Scientist: An exposed tryptophan on a strand is the feature that stands out on this target, with a histidine further along the same stretch and a helix carrying two glutamates next to it. The target is the fourth winged-helix domain of elongation factor SelB from an unclassified Acidobacteriota bacterium. SelB is the factor that brings selenocysteine to the bacterial ribosome. The binder is a 91-residue helical miniprotein.
Target sequence: MRFLVDGKRLARVGGKWVVHREVLDEIVASLRGWGVESFDVAAFKERFGLTRKLAIPILEWLDSERVTRREGERRRLVRPRPAPTPDA
Starting design: SMIKKLIKKLAPLMRRIAKDALKDAPLPVEDFYSIMLVTTQVTMAPVAGRAAKIFDKVFEDFSKKNPKKVSLEAGLKFVDDFIKELKKELL

The predicted pose of the binder on its target:
Amino acid sequence: MRFLVDGKRLARVGGKWVVHREVLDEIVASLRGWGVESFDVAAFKERFGLTRKLAIPILEWLDSERVTRREGERRRLVRPRPAPTPDA
Amino acid sequence: SMIKKLIKKLAPLMRRIAKDALKDAPLPVEDFYSIMLVTTQVTMAPVAGRAAKIFDKVFEDFSKKNPKKVSLEAGLKFVDDFIKELKKELL
Repeated sequence: MRFLVDGKRLARVGGKWVVHREVLDEIVASLRGWGVESFDVAAFKERFGLTRKLAIPILEWLDSERVTRREGERRRLVRPRPAPTPDA
Repeated sequence: SMIKKLIKKLAPLMRRIAKDALKDAPLPVEDFYSIMLVTTQVTMAPVAGRAAKIFDKVFEDFSKKNPKKVSLEAGLKFVDDFIKELKKELL
């Protein structure tokens, strides 16, 4: 059962929206290439051409995946884990 | 043109995603809407508003014919119809 779901590469976002993982991966890549450390919902919506109805569930998904961290009315882009430091 | 390049990227992506989503069983129409609309908006981001309006117009007609569930055959036809309309209106 799990492999069939993973084979389709679908994710349910916000309980009622279904989004393909390739699209979610594209959003993550675009955010990481954006060059900002933080943004608000309006900026996110504009960048991806999304309505608020879609943007909020996707942002909450990004929070749960630790791609973003909510800081009040803004979200901060969480940097990918740095490569392990040999001395640390 | 930029729009032509975006549509060339979108068409095979939508078809592949529709095939993947519908290969085992029909989907509720609202799930198919969600999958296809978000794919369209993200891929067509520079013109997402225009693309979404065209999407909703084509999907309105489609949903009248597929009010509850979307089969693989119907879903692939929707993708082809939408891409055709998108080219017609934006190119």
How does the starting design sit on that site?

Colleague: One caution first: every structure and every verdict on binding here is computed, and none of it is measured. In the model, two binder helices do most of the work. On helix 2, Tyr33 and Ser34 rest against the target's Trp17, Ile35 pairs backbone to backbone with target Val18, and Val38 and Val42 cover greasy side chains. On helix 1, Lys9 and Arg16 form salt bridges with target Glu26 and Glu22, Ile17 lies against target His20, and Asp20 hydrogen-bonds to that histidine.

Scientist: The first candidate carries two replacements, arginine 16 to tyrosine on helix 1 and glutamine 41 to alanine on helix 2. What happens?

Colleague: Predicted binding is essentially unchanged, so the starting design remains the best design so far. Arg16 loses its salt bridge with target Glu22, and the tyrosine makes only slight contact with Glu22 and His20. Gln41 packs against target Leu50, while the alanine just grazes Phe48, Gly49 and Leu50. Neither contact seems essential here, though the pair cannot show what each replacement does alone.

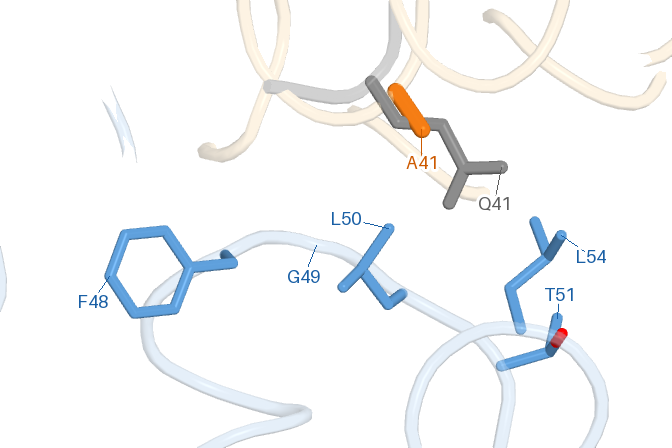
Glutamine 41 to alanine, with the old side chain in gray, the new one in orange and target residues Phe48, Gly49, Leu50, Thr51 and Leu54 in blue. These views use one predicted model apiece and draw its polar contacts as dashes; the text follows the consensus of the predictions, so the two can differ.

Scientist: Again from the starting design, take aspartate 20 to isoleucine on helix 1 together with valine 38 to alanine on helix 2. Does that hold up?

Colleague: No, predicted affinity falls sharply, and the candidate is dropped. Asp20 normally touches target Lys8 and hydrogen-bonds to His20, and Val38 packs against target Val19 and Leu54. With both replaced, the model finds no reliable placement for the complex, so there are no new contacts to read. Isoleucine can offer neither charge nor a side-chain hydrogen bond, and alanine offers less greasy surface, but the blame cannot be divided between them.

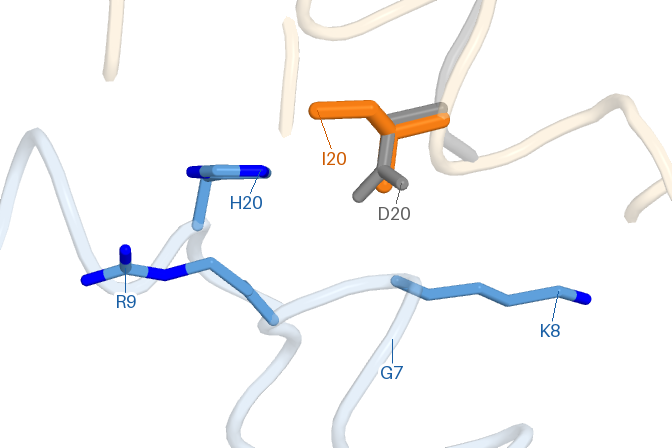
Aspartate 20 to isoleucine, laid onto the earlier design's pose, with target residues Gly7, Lys8, Arg9 and His20.

Scientist: On the unchanged starting design, consider isoleucine 35 to valine, in the middle of helix 2. What does the smaller side chain do?

Colleague: Very little: the candidate ranks level with the best design so far, which stays as it is. Ile35 packs on target Leu10 and Val18. Valine keeps Val18 but gives up Leu10. The hydrogen bond to Val18 runs between the two backbones, so it survives the swap, which probably helps explain the small effect.

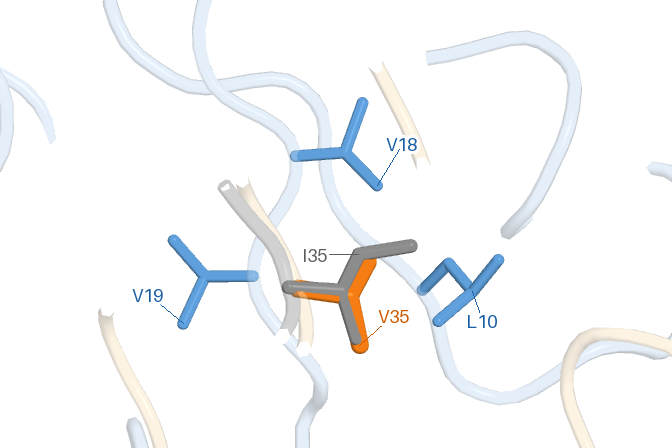
Isoleucine 35 to valine, with target residues Leu10, Val18 and Val19.

Scientist: One turn further along helix 2, valine 38 to leucine goes into the same starting design. Is more greasy surface useful there?

Colleague: It makes a far poorer predicted binder, and the starting design stands. That is surprising from the contacts alone. The leucine keeps target Val19 and Leu54 and adds Ile58, while elsewhere the binder's Asp20 gains a salt bridge with target Arg9 and Gln41 a hydrogen bond to the backbone of Gly49. A plausible reading is that the spot is already well filled, and the larger side chain costs more than its extra contact returns.

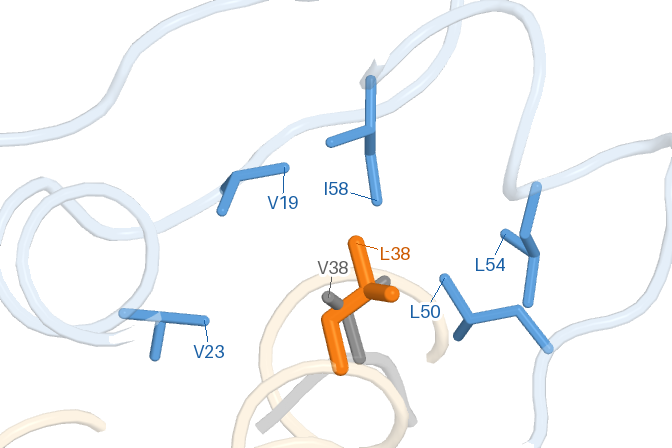
Valine 38 to leucine, with target residues Val19, Val23, Leu50, Leu54 and Ile58.

Scientist: Back on helix 1, with the starting design still in place, what about isoleucine 17 to valine?

Colleague: Predicted binding is reduced, though not drastically, and the replacement is not kept. Both side chains pack on target His20, and with valine the binder's Asp20 touches that histidine too. The contacts therefore do not explain the drop.

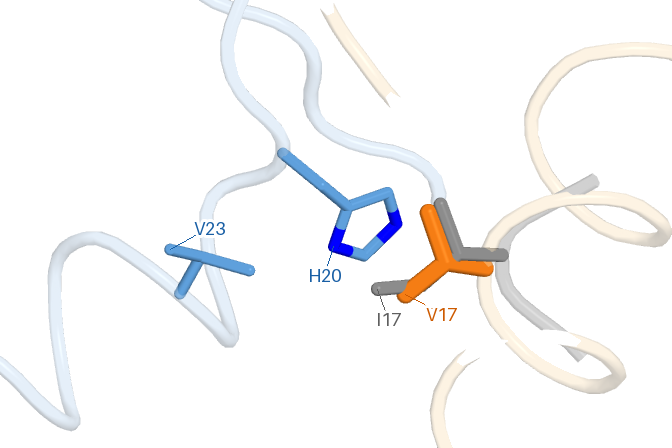
Isoleucine 17 to valine, with target residues His20 and Val23.

Scientist: Now the starting design takes isoleucine 17 to lysine and valine 38 to leucine together. How does the pair fare?

Colleague: Far worse than the best design so far, which is left alone. The model gives no dependable placement, so the old contacts, Ile17 on target His20 and Val38 on Val19 and Leu54, have no readable successors. Leucine 38 is already very costly by itself in the predictions, so this candidate says little about lysine 17.

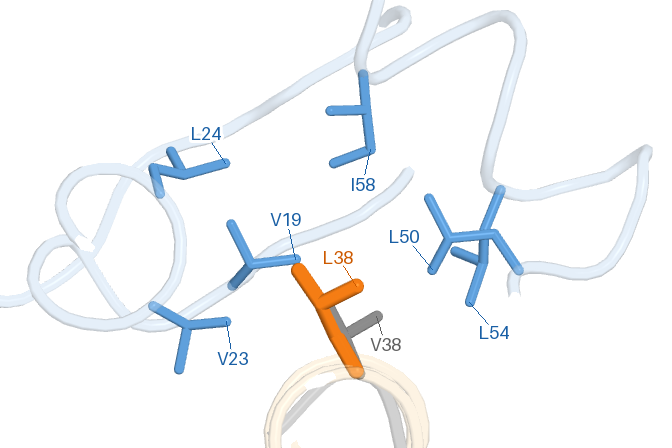
Valine 38 to leucine, with target residues Val19, Val23, Leu24, Leu50, Leu54 and Ile58.

Scientist: Consider aspartate 20 to tyrosine, a single replacement on the starting design. Can an aromatic ring work in that place on helix 1?

Colleague: Not according to the model: predicted affinity falls by a wide margin and the starting design is retained. The hydrogen bond to target His20 and the contact with Lys8 give way to packing on Val5, Arg9 and Leu10. Elsewhere the binder loses Ala21 against Leu10, Asp31 against Val18 and Ala45 against Phe48. Tyrosine is much larger and uncharged, and the lost neighbors suggest the bulk disturbs the fit beyond its own position.

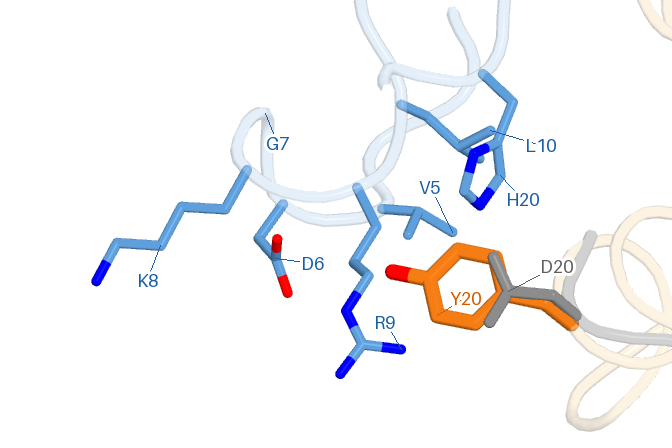
Aspartate 20 to tyrosine, with target residues Val5, Asp6, Gly7, Lys8, Arg9, Leu10 and His20.

Scientist: Then aspartate 20 to asparagine, close to the same size but without the charge, again on the starting design?

Colleague: This too is a far poorer predicted binder, and it is set aside. Asparagine has only slight contact with target Lys8, Arg9 and His20, and the hydrogen bond to His20 is gone. The binder's Ala45 also loses target Phe48. Since size hardly changes, the missing negative charge beside a lysine and an arginine is the likely reason.

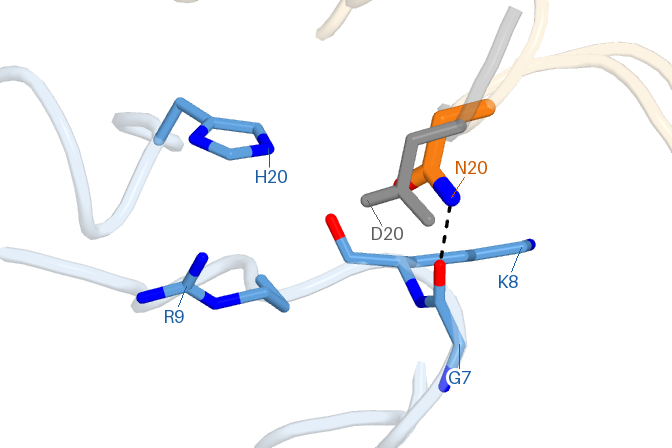
Aspartate 20 to asparagine, with target residues Gly7, Lys8, Arg9 and His20.

Scientist: Returning to position 17 of the starting design, what does isoleucine 17 to alanine do?

Colleague: Predicted binding stays about level, so nothing is carried forward. Alanine still packs on target His20. Around it, the binder's Asp20 gains a salt bridge with target Arg9 and packing on Arg9 and His20, while Ala21 lets go of Leu10. Why alanine is tolerated when the intermediate-sized valine is poorer is not something the contacts settle.

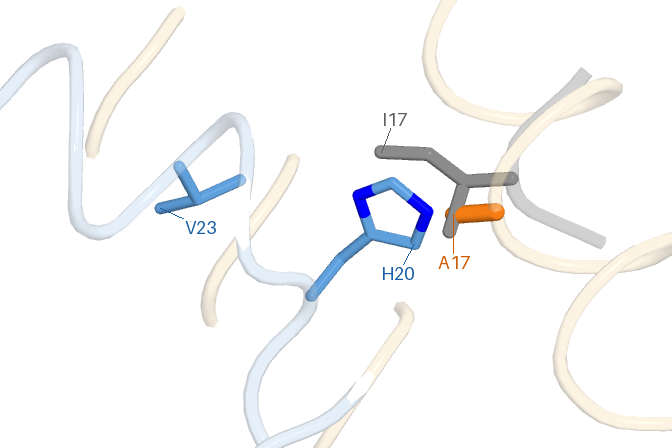
Isoleucine 17 to alanine, with target residues His20 and Val23.

Scientist: And aspartate 20 to glutamate on the starting design, which keeps the charge on a longer side chain?

Colleague: It is a poorer predicted binder, though not as badly hit as the asparagine version, and the starting design stays. Glutamate keeps the contact with target Lys8 and the hydrogen bond to His20, and adds a salt bridge with Arg9. Against that, the binder's Ala21 no longer packs on target Leu10. Charge alone seems not to be enough, and the extra length may be what costs.

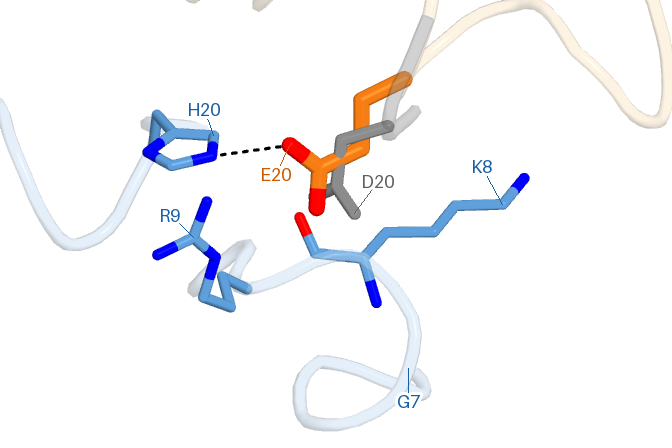
Aspartate 20 to glutamate, with target residues Gly7, Lys8, Arg9 and His20.

Scientist: Earlier on helix 1, the starting design has a leucine facing the target's acidic helix. What follows from leucine 13 to lysine?

Colleague: Predicted affinity rises, and this becomes the best design so far. Leu13 only brushes target Glu22, whereas Lys13 forms a salt bridge with Glu26. The binder's Lys9 gives up its own salt bridge with Glu26, so one partner replaces another. A positive charge plausibly suits this acidic spot better than a greasy side chain does.

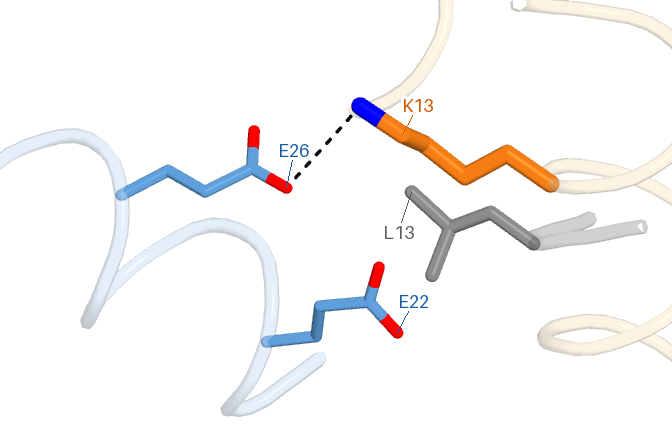
Leucine 13 to lysine, with target residues Glu22 and Glu26.

Scientist: With lysine 13 in place, take valine 42 to alanine on helix 2. How does that compare?

Colleague: Much worse: predicted binding is strongly reduced, and the lysine 13 design remains the reference. Val42 packs on target Val23 and Ile27, but alanine makes only passing contact with Val23 and Phe48. The loss of greasy surface against a greasy patch is the likely cause.

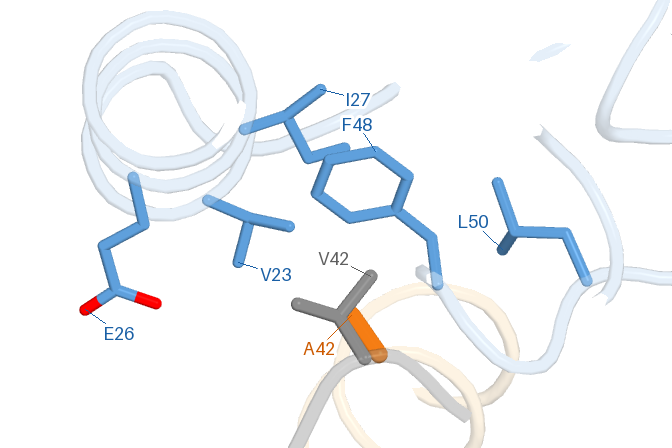
Valine 42 to alanine, with target residues Val23, Glu26, Ile27, Phe48 and Leu50.

Scientist: Isoleucine 17 to valine can be asked again, now alongside lysine 13. Does the new background change the answer?

Colleague: It does not; the candidate is again a poorer predicted binder and is not adopted. Valine still packs on target His20, as isoleucine does. This time the binder's Tyr33 loses its contact with target Trp17, which may contribute, but that loss is absent from the earlier valine candidate.

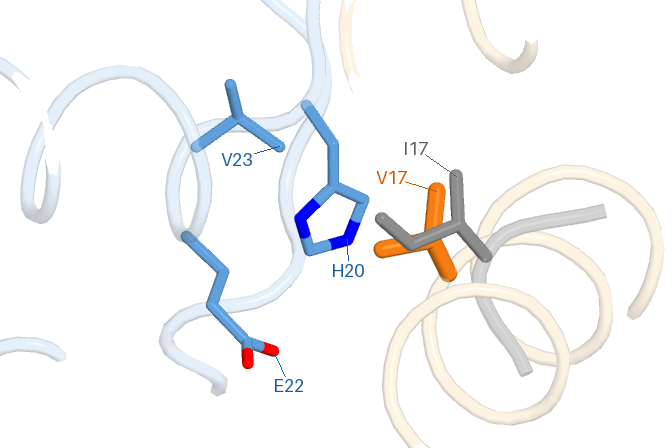
Isoleucine 17 to valine, with target residues His20, Glu22 and Val23.

Scientist: Still on the lysine 13 design, the next candidate pairs isoleucine 17 to phenylalanine with glutamate 89 to lysine, far away on helix 4. What is the verdict?

Colleague: It is a better predicted binder, and both replacements are carried forward. Ile17 packs on target His20 alone, while Phe17 reaches His20, Glu22 and Val23, and the binder's Asp20 now packs on His20 as well. Position 89 has no lasting contact with the target before or after. The broad aromatic side chain looks the likelier source of the gain, but the two are not tested apart.

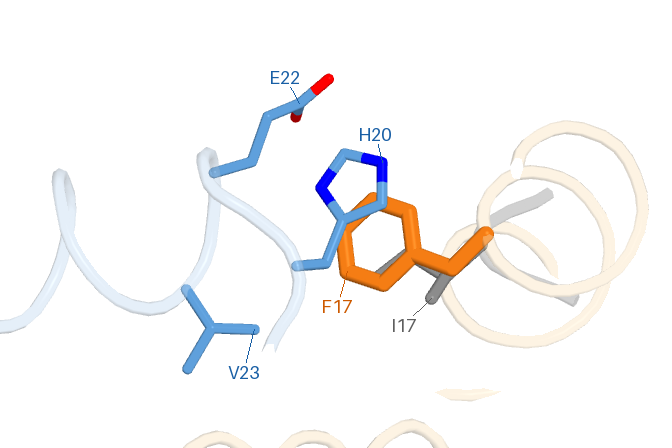
Isoleucine 17 to phenylalanine, with target residues His20, Glu22 and Val23.

Scientist: To that design, add glutamine 41 to arginine, near the end of helix 2. What does it change?

Colleague: Predicted binding is improved, and arginine 41 joins the best design so far. Gln41 packs on target Leu50. The arginine shifts to Gly49, packing on it and hydrogen-bonding to its backbone through the side chain. Nearby, the binder's Ser34 gains target Val18 while Tyr33 loses Trp17. The long, polar arginine probably suits a loop that offers exposed backbone.

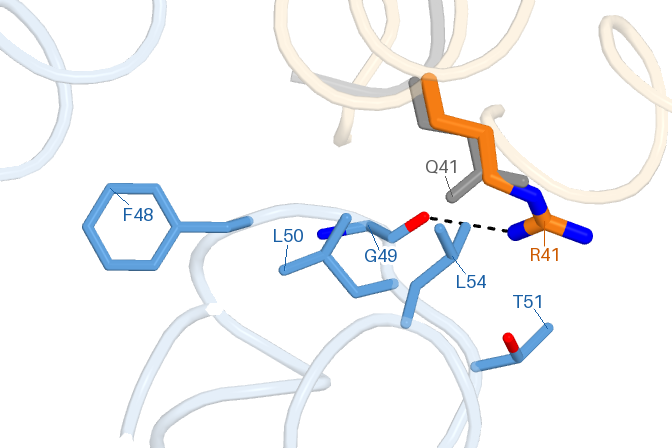
Glutamine 41 to arginine, with target residues Phe48, Gly49, Leu50, Thr51 and Leu54.

Scientist: On this updated design, try phenylalanine 17 to methionine together with alanine 25 to valine in the loop after helix 1. Where does it land?

Colleague: About level with the best design so far, which therefore keeps its phenylalanine and alanine. Methionine packs on the same target residues, His20, Glu22 and Val23. Ala25 has no steady target contact, and valine there only skims Lys8. The binder's Asp20 stops packing on His20. Methionine is also large and greasy, which may be why so little changes, though the two replacements are not separated.

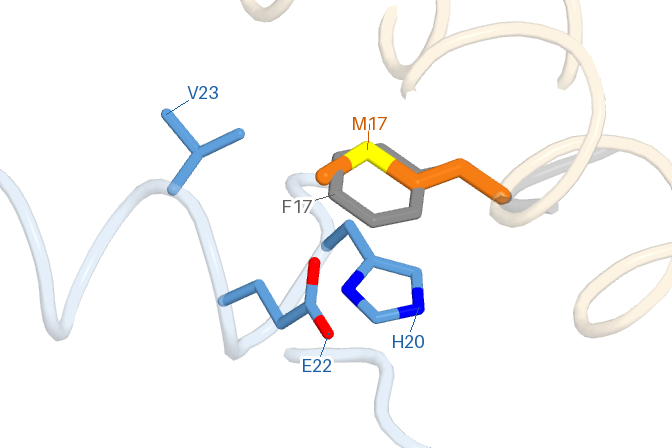
Phenylalanine 17 to methionine, with target residues His20, Glu22 and Val23.

Scientist: Which design is best overall, then, and how does it compare with the start?

Colleague: It is the one with lysine 13, phenylalanine 17, arginine 41 and lysine 89, and it is a far better predicted binder than the starting design.
Final design: SMIKKLIKKLAPKMRRFAKDALKDAPLPVEDFYSIMLVTTRVTMAPVAGRAAKIFDKVFEDFSKKNPKKVSLEAGLKFVDDFIKELKKKLL

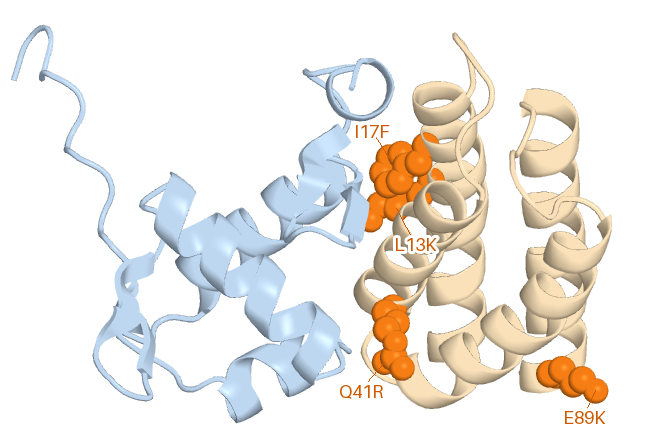
The whole final complex, with the target in pale blue, the binder in pale orange and the side chains that differ from the start as orange spheres.

Scientist: So what does this target want from a binder?

Colleague: The predictions favor two helices with different jobs. Helix 1 meets charge. Lysine at 13 suits target Glu26, and Arg16 pairs with Glu22, though losing that pairing costs little in the one candidate that tests it, alongside a change at 41. Position 20 favors aspartate specifically, beside target Lys8, Arg9 and His20: asparagine and tyrosine are much poorer, and even glutamate is a step down.

Scientist: And position 17, between those charges?

Colleague: A large greasy side chain over target His20, Glu22 and Val23 looks favorable. Phenylalanine arrives with a distant change and methionine is tested with another, so some doubt remains. Valine is poorer twice, yet alanine is level with isoleucine, so size alone is not the rule.

Scientist: What about helix 2?

Colleague: It needs a close greasy fit. Valine is favored at 38, against target Val19 and Leu54, where leucine is too costly, and at 42, against Val23 and Ile27, where alanine gives up too much. Position 35 accepts isoleucine or valine while its backbone pairs with Val18. At 41, arginine reaching the backbone of Gly49 is favored. The things to avoid are removing the negative charge at 20, adding bulk at 38 and trimming 42. More contacts do not guarantee a better prediction, as leucine 38 shows.